Redesigning an antibody Fv against CheW

The surface covered by this antibody on the chemotaxis protein CheW from Sphingorhabdus soli is made mostly of beta strands, with hydrophobic side chains lying among charged ones. All structures and outcomes here are model predictions, untested by experiment. Residues are numbered sequentially along each chain, without an antibody numbering scheme.

Target: MERLYLIAQLAGTRVALRSSDVDSVVIVRNVTPVPQTQPHLVGLFALRSRVMTLIDARVVVGADTAAHGADGDKAIVVKVGGHAYGIIADAVEDACFLDGEELPIRGKLSPGWRAIAEAMIEHAGETVLVVNPERLVNPPLAHAA

Starting design: VH: QVQLVQSGGGVVQPGRSLKLSCLASGYSITEYDMNWVKQRPGRGLEWIGRIDADDGSTHYNQDFKDRFTISRDKSKNTLYLQMNSLRPEDTAVYYCARSNFLGLLDWGQGTLVTVSS VL: DIQMTQSPSTLSASVGDRVTITCKASENDFNLLSWYQQKPGKAPKLLIYGASTLHTGVPSRFSGSGSGTDFTLTISSLQPDDFATYYCGQSLDGLFTFGQGTKVEVK

The two are predicted to dock like this:
């Protein structure tokens, strides 16, 4: 049986997220700014009874140096360590079953992308990165180097 | 094989309470969000709310959150709907369903609740 | 909340007909749209998710299309088993809302 993936664009790049890692997709509104202690944090977003920390994937992968406002953007909600996070996405494209296997990453990736990508998988005749949401939230040394 | 087997319905008087059950098999109710959906006779579908797979937090349609409470017992793999202060307009078939963010994947057979004097 | 409007409310058709049901969202739902089939006395059953992806076991005569706010369910050649009520639904913002339903009945 195929695994279900969410296909999205993060920082201009098409990626796949495993559906089991995705809690929901939301429209961001009324972001509460936080003091800048980590450059990839946009602020807080409250939706009904849930508060989540917003992450700017562009900063995580090194495509931008600081997060900025996100009102009107879409975010992919993930839960990491019992806490909800919203990953700002350029686009949410498709949810589909992919019948290929996840393969080890081959080829060159920028340090930012290497920090968050876990695998590759074929979608619609092209190879896309499978991204680990935990690494987006807690990027492993991507900004220390 | 995923199955959702519902129980706990019946005829009750206005102002009374009722607790519906939904027994899941073929998976753990901590793997998928669990939902309740209402359908009045001859009417469409109305989402009541859900309990999240991972942390058990609940989220409700505003129309129901005052009188209805969703809970689960992980050890019994069972979802519950507590309905209080029942009114005649609560007469409906109630479905449980498991979901992810894309949709309501599998549904129970439905439980009829009739609220009448 | 996104409002979902289906049309038509009722549709009379014969076996073999091409059937088209439309669903309009009040806002862009980012293709988080699903279609459900319900027969009398039975629970709804998921047909399509992500606007166009067939759920496992759904016959290929069913298809979904559209994006943004305008979506269509098509049955390419109606079979006797397809007389039922069809609902669209959406899940943006972690909420489920449904269209009012389209009853497909024998002509």
């Amino acid at each position: 049986m195929e695994r279900l993936y969410l296909i999205a664009q993060l920082a201009g790049t098409r990626v796949a997220l495993r559906s089991s890692d995705v809690d929901s997709v939301v429209i961001v509104r009324n972001v509460t700014p936080v003091p800048q202690t980590q450059p990839h944090l946009v602020g807080l977003f409250a939706l009904r009874s849930r508060v989540m920390t917003l992450i700017d994937a562009r900063v995580v992968v090194g495509a931008d140096t600081a997060a900025h406002g996100a009102d009107g953007d879409k975010a992919i909600v993930v839960k990491v360590g019992g806490h909800a996070y919203g990953i700002i996405a350029d686009a949410v494209e498709d949810a589909c079953f992919l019948d290929g296997e996840e393969l080890p990453i081959r080829g060159k990736l920028s340090p930012g992308w290497r920090a968050i990508a876990e695998a590759m998988i074929e979608h619609a005749g092209e190879t896309v990165l499978v991204v680990n949401p935990e690494r987006l939230v807690n990027p492993p040394l991507a900004h220390a180097a | 094989q995923v199955q959702l087997v519902q129980s706990g319905g019946g005829v009750v008087q206005p102002g009374r309470s009722l607790k519906l059950s939904c027994l899941a098999s073929g998976y753990s109710i901590t793997e998928y969000d669990m939902n309740w959906v209402k359908q009045r006779p001859g009417r469409g579908l109305e989402w009541i709310g859900r309990i999240d797979a991972d942390d058990g937090s609940t989220h409700y349609n505003q129309d129901f959150k005052d009188r209805f409470t969703i809970s689960r017992d992980k050890s019994k793999n069972t979802l519950y709907l507590q309905m209080n202060s029942l009114r005649p307009e609560d007469t409906a078939v109630y479905y449980c369903a498991r979901s992810n963010f894309l949709g309501l994947l599998d549904w129970g057979q439905g439980t009829l609740v009739t609220v009448s004097s | 909340d996104i409002q979902m409007t289906q049309s038509p409310s009722t549709l009379s058709a014969s076996v073999g007909d091409r059937v088209t049901i439309t669903c309009k969202a009040s806002e862009n739902d980012f293709n988080l749209l699903s279609w459900y089939q319900q027969k009398p006395g039975k629970a709804p059953k998921l047909l399509i998710y992500g606007a166009s992806t067939l759920h496992t076991g759904v016959p290929s005569r069913f298809s979904g299309s559209g994006s943004g706010t305008d979506f269509t369910l098509t049955i390419s050649s109606l079979q006797p088993d397809d007389f039922a009520t069809y609902y669209c639904g959406q899940s943006l913002d972690g909420l489920f809302t449904f269209g009012q339903g389209t009853k497909v009945e024998v002509k």

Each trial was made on the best design so far, called the baseline, and compared with it.

The first trial combined heavy-chain D33I, in CDR-H1, with light-chain L95E, in CDR-L3. D33 sat near the like charge of target D23, and L95 lay against target R48. Predicted affinity came out ahead of the starting design, making this the baseline. E95 kept the packing and added a salt bridge to R48, I33 only grazed D23, and heavy-chain H59 settled against target R48 and R50. Removing a repulsion and adding a charge pair could both have helped.

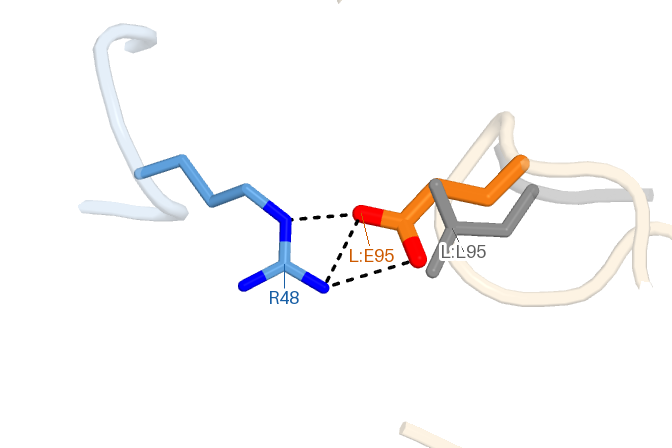
Light-chain L95E beside target R48, with the old side chain gray, the new one orange and target residues blue. These views use one predicted model apiece and draw its polar contacts as dashes; a bond that most other predictions lack is treated as absent in the text.

Next came heavy-chain I33F + light-chain L32F. I33 was at the fringe of target D23, while L32, in CDR-L1, rested on target V25. This form was predicted to perform worse than the baseline. F33 reached D23 and F32 met target V92, but the pose shifted and CDR-L3 lost contacts with target I27. The rings may have been too bulky for the original fit.

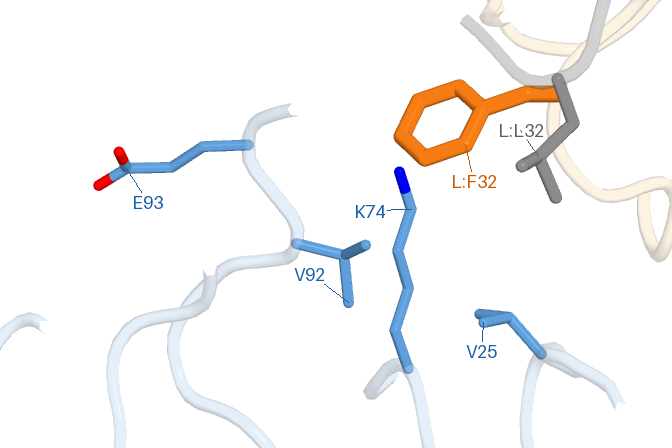
Light-chain L32F with target V25, K74, V92 and E93.

Light-chain L32T + G94N changed the leucine on target V25 and a CDR-L3 glycine that brushed target S24, V25 and R50. Following these substitutions, the binder was expected to bind far more weakly. No reliable pose emerged, so contacts offer no explanation, though threonine supplies less hydrophobic surface and asparagine needs more room than glycine.

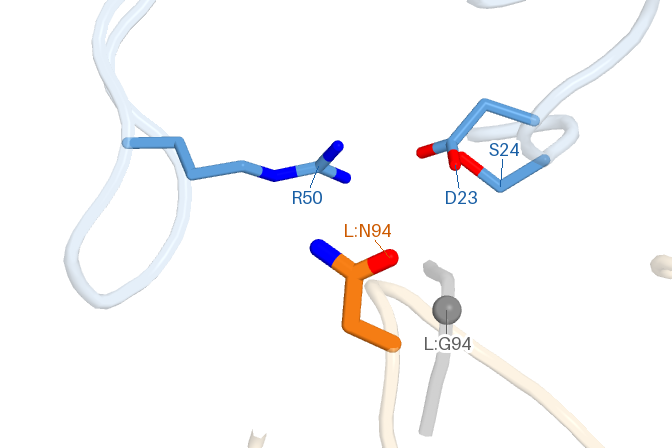
Light-chain G94N with target D23, S24 and R50.

In light-chain T53H + D93Y, the CDR-L2 threonine had only skimmed target A95. D93, in CDR-L3, had hydrogen-bonded to the backbone of target V25 and I27 and touched L47. The computed verdict was improved binding, and both substitutions were carried forward. H53 hydrogen-bonded to target D94 and the A95 backbone. Y93 kept the V25 bond, packed against target V26, I27 and L47, and bonded through its backbone to target R50. An aromatic ring plausibly suited that hydrophobic patch better than a carboxylate.

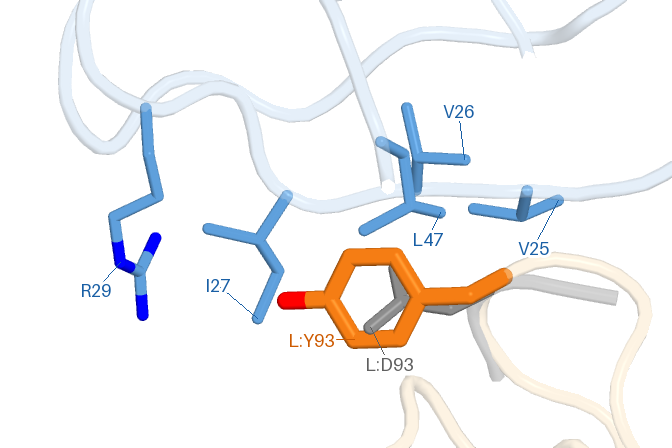
Light-chain D93Y with target V25, V26, I27, R29 and L47.

Heavy-chain S57V + light-chain Y93S replaced a CDR-H2 serine hydrogen-bonded to target K79, along with the tyrosine on target V26, I27 and L47. Predicted recognition was far poorer than in the baseline. V57 made no lasting contact, and S93 kept the backbone bonds but none of the packing. Backbone bonds alone apparently could not make up for the two losses.

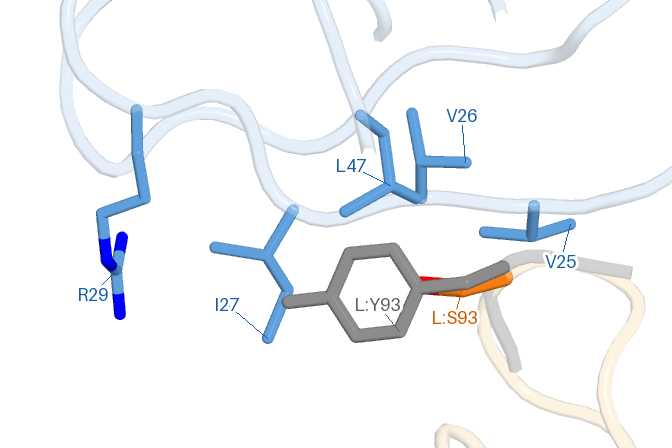
Light-chain Y93S with target V25, V26, I27, R29 and L47.

Heavy-chain F101P + L102E altered CDR-H3, where F101 lay against target L6, S19, V22 and A95, and L102 against L4 and A95. Modelled affinity fell far behind the baseline, with no dependable pose. Losing the ring, constraining the loop and placing a charge on a largely nonpolar surface could each have contributed.

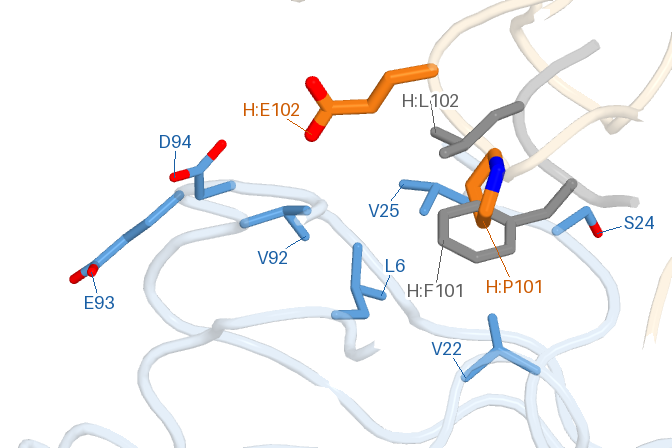
Heavy-chain F101P + L102E with target L6, V22, S24, V25 and V92 to D94.

Heavy-chain I33V + D52E paired a position now lacking steady contact with a CDR-H2 aspartate salt-bridged to target K79. The variant performed worse in the prediction. V33 stayed clear of the target. E52 kept the bridge but came near target D23, while heavy-chain S57 lost its bond to K79 and light-chain L92 left target I27. The longer acid may have fitted poorly between the neighboring charges.

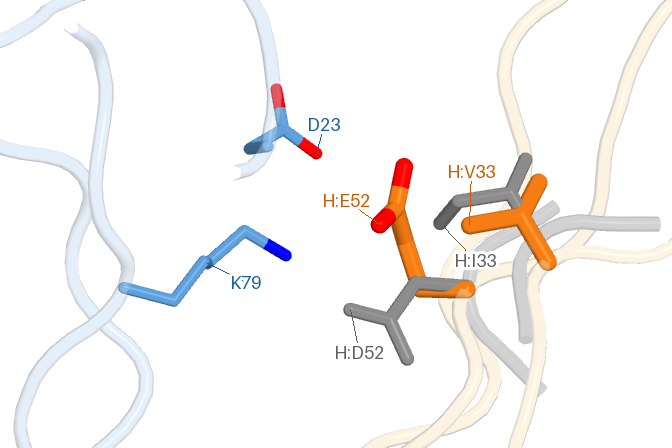
Heavy-chain D52E + I33V with target D23 and K79.

Heavy-chain R50K + light-chain Y93R followed. The CDR-H2 arginine formed a salt bridge with target D23, close to the target's own R50, and Y93 covered target V26, I27 and L47. Binding was predicted to be much weaker, and the complex could not be placed with confidence. Lysine may not reproduce arginine's pairing geometry, and R93 would bring positive charge to a hydrophobic patch near target arginines.

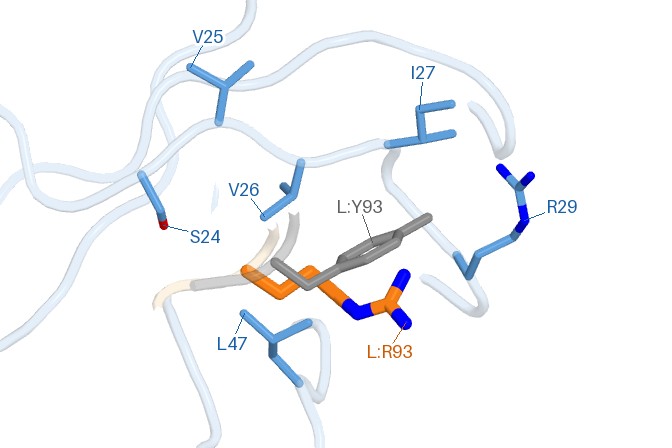
Light-chain Y93R with target S24 to I27, R29 and L47.

Heavy-chain S57D + light-chain L32M revisited the serine bonded to target K79 and the leucine on target V25. The prediction was for weakened binding relative to the baseline. Yet D57 made a salt bridge to K79 and M32 still lay on V25, so the contacts do not explain the decline.

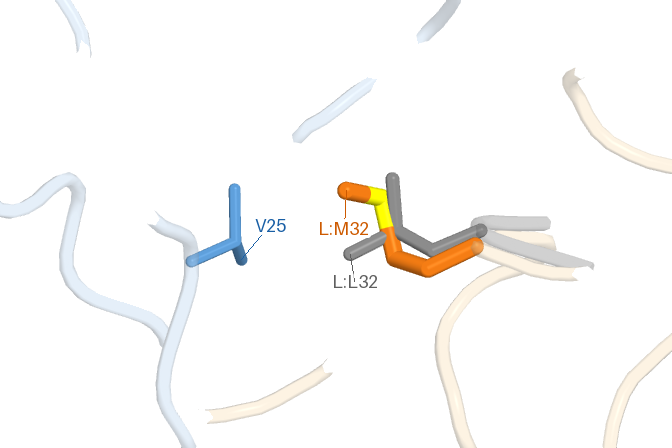
Light-chain L32M with target V25.

In heavy-chain S99G + light-chain F30L, the CDR-H3 serine had no steady target contact, while the CDR-L1 phenylalanine leaned on target V25, I27 and K74. Modelled recognition improved, and this became the baseline. L30 retained I27 and K74 but gave up V25, and G99 remained out of contact. No new contact accounts for the gain, which might reflect easier loop fitting.

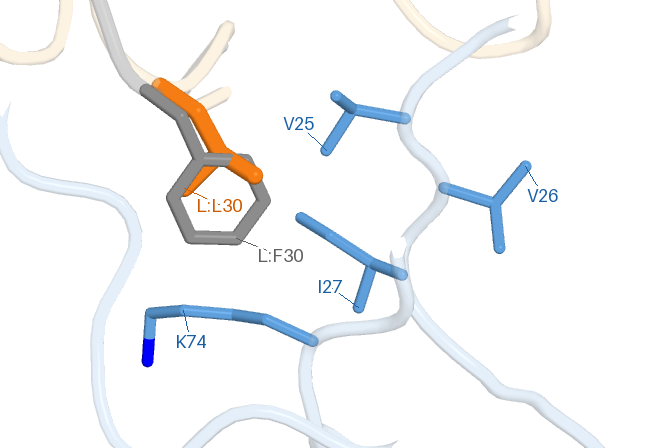
Light-chain F30L with target V25, V26, I27 and K74.

Heavy-chain S57L + light-chain L92S exchanged the serine on target K79 and a CDR-L3 leucine spanning target V25, V26 and I27. Predicted affinity came out far behind. L57 and S92 barely reached K79 and V25 respectively, and light-chain Y93 lost its bond to target R50. Light-chain L30 picked up V25 and V26, apparently too little to replace the lost packing and hydrogen bonds.

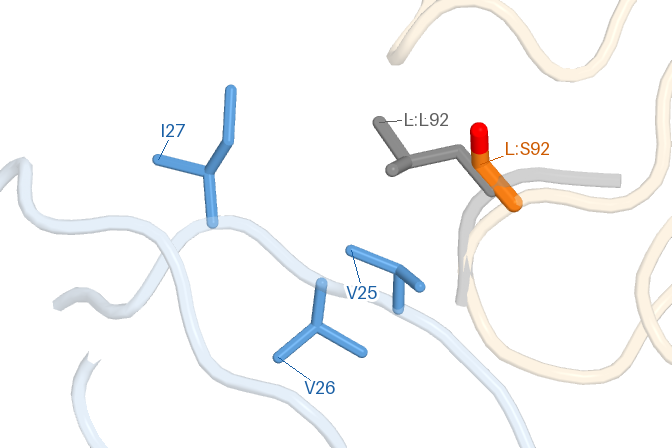
Light-chain L92S with target V25, V26 and I27.

Light-chain H53K + Y93W acted on the histidine bonded to target D94 and A95, and the tyrosine along target V25 to I27. This form was computed to perform far worse. K53 made a salt bridge to D94 but lost the A95 backbone bond. W93 reached target M52 and V77, losing the backbone bonds to V25 and I27, and light-chain L92 left those same residues. The larger ring probably pulled CDR-L3 off the strand.

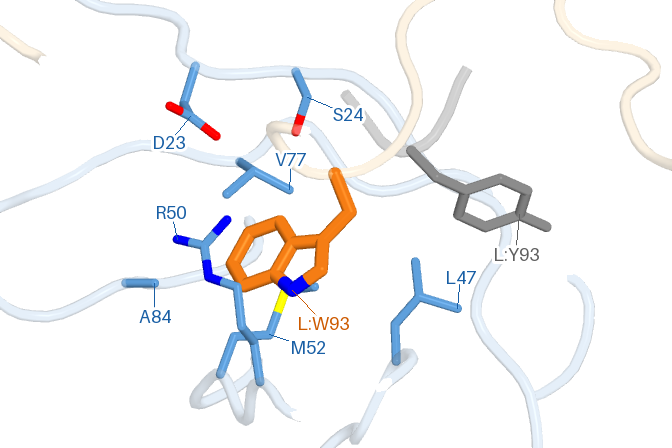
Light-chain Y93W with target D23, S24, L47, R50, M52, V77 and A84.

Heavy-chain L102V + L105P returned to CDR-H3, where L102 touched target L4 and A95 and L105 had no steady contact. Following these substitutions, the binder was expected to bind more strongly, and both were kept. V102 held only A95, but heavy-chain N100 and F101 now met target L4, and F101 also reached Y5. The smaller side chain may have made room, or the proline, still out of contact, may have reshaped the loop.

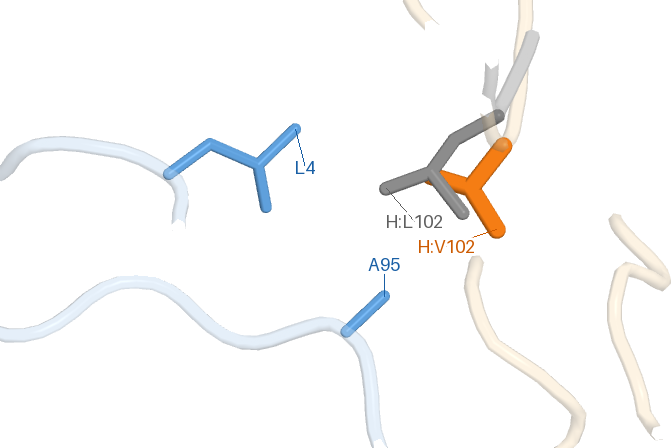
Heavy-chain L102V with target L4 and A95.

Heavy-chain S57D + light-chain N31I combined the serine bonded to target K79 with a CDR-L1 asparagine lacking steady contact. The computed verdict was greatly weakened binding. D57 bridged to target R50 and K79 but approached D23, and I31 pressed against target E93, D94 and A95. Light-chain L30 lost target I27, and light-chain Y49 lost its bond to the target F97 backbone. The new contacts seem to have come at the expense of established ones.

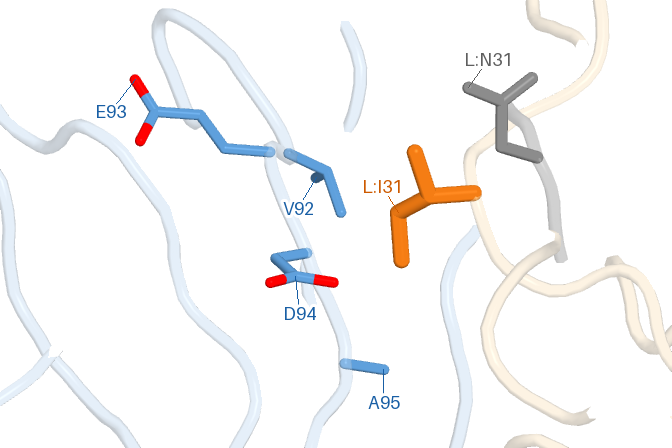
Light-chain N31I with target V92, E93, D94 and A95.

Light-chain N31I + F96W changed that asparagine and a CDR-L3 phenylalanine, neither in steady contact. Predicted recognition was far poorer than in the baseline. W96 stayed off the target, but the pose shifted, I31 landed on target V25, I27 and K74, and heavy-chain R50 lost its bridge to target D23. Both N31I variants disturbed existing contacts, which casts suspicion on the isoleucine without isolating it.

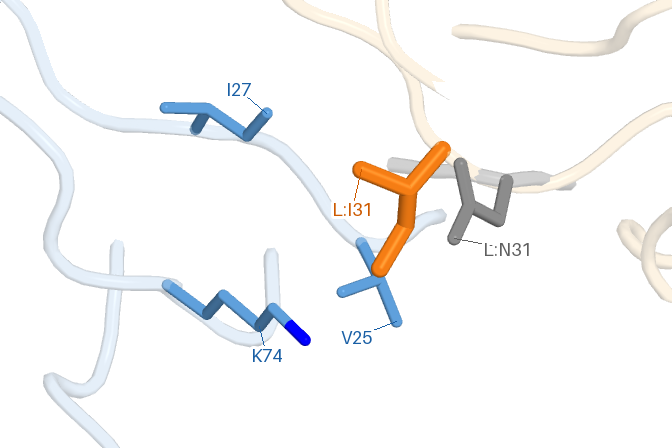
Light-chain N31I with target V25, I27 and K74, the old binder laid onto the new pose.

Heavy-chain S57D + light-chain H55Q paired the serine on target K79 with a CDR-L2 histidine that made no steady contact. Modelled affinity came out about even, and the baseline stood. D57 again bridged to K79, while Q55 stayed clear. Aspartate thus looked tolerable but unhelpful, suggesting that the light-chain substitutions drove the earlier S57D declines.

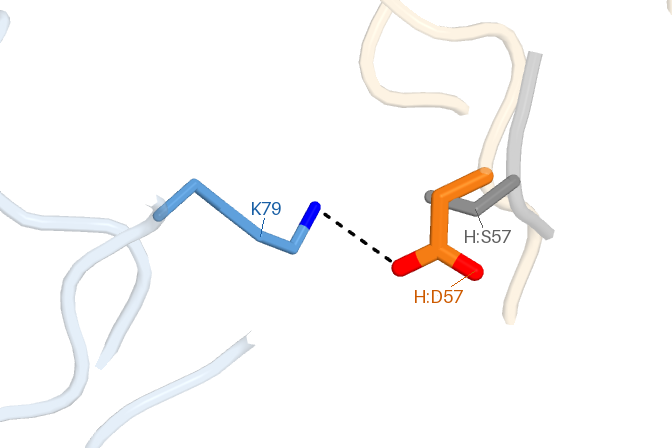
Heavy-chain S57D with target K79.

Light-chain E27F + Y93F replaced a CDR-L1 glutamate without steady contact and the tyrosine on target V26, I27 and L47. The variant was predicted to perform far worse. F27 made no lasting contact. F93 kept V26, L47 and the V25 backbone bond but lost target I27 and R50, and light-chain L30 and L92 also slipped off I27. The tyrosine hydroxyl may help seat the loop, although E27F could share the blame.

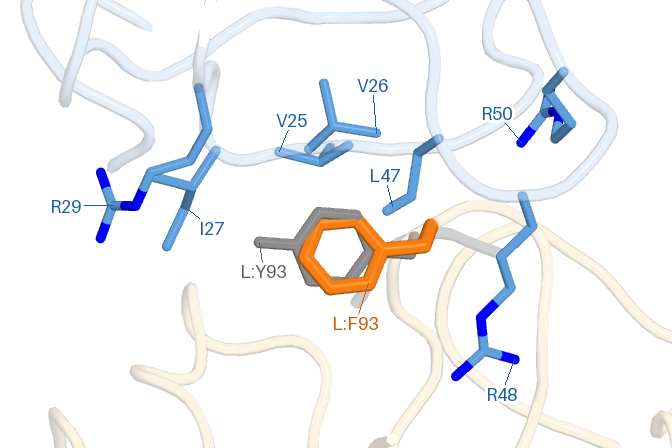
Light-chain Y93F with target V25 to I27, R29, L47, R48 and R50.

The best design carried heavy-chain D33I + S99G + L102V + L105P and light-chain F30L + T53H + D93Y + L95E. It was predicted to bind far better than the start, with a confidently modelled interface.

Final design: VH: QVQLVQSGGGVVQPGRSLKLSCLASGYSITEYIMNWVKQRPGRGLEWIGRIDADDGSTHYNQDFKDRFTISRDKSKNTLYLQMNSLRPEDTAVYYCARGNFVGLPDWGQGTLVTVSS VL: DIQMTQSPSTLSASVGDRVTITCKASENDLNLLSWYQQKPGKAPKLLIYGASHLHTGVPSRFSGSGSGTDFTLTISSLQPDDFATYYCGQSLYGEFTFGQGTKVEVK

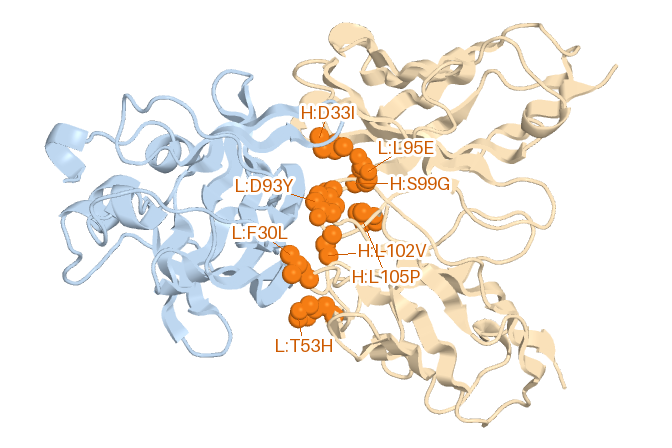
The final complex, with the target pale blue, the binder pale orange and side chains that differ from the start as orange spheres.

Since substitutions always came in pairs, individual roles remain inferences. The predictions favored closely fitted hydrophobic cover of target V25 to I27 and L47, provided by light-chain leucines at 30, 32 and 92 and tyrosine at 93, with backbone bonds to the strand intact. Variants with serine, arginine, tryptophan or phenylalanine in place of that tyrosine all fared far worse. The patch around target L4, L6, V22 and A95 was best served by an aromatic ring at heavy-chain 101 beside a small hydrophobic residue at 102.

Around these patches, the predictions favored complementary polar partners: light-chain E95 for target R48, light-chain H53 for target D94 and the A95 backbone, heavy-chain R50 for target D23, and heavy-chain D52, D55 and S57 for target K79. They also favored a neutral residue of modest size at heavy-chain 33. They argued against replacing light-chain L32, putting isoleucine at light-chain 31, placing hydrophobic residues at heavy-chain 57 or charges on the nonpolar patches, and adding bulk that displaced the contacts with target I27.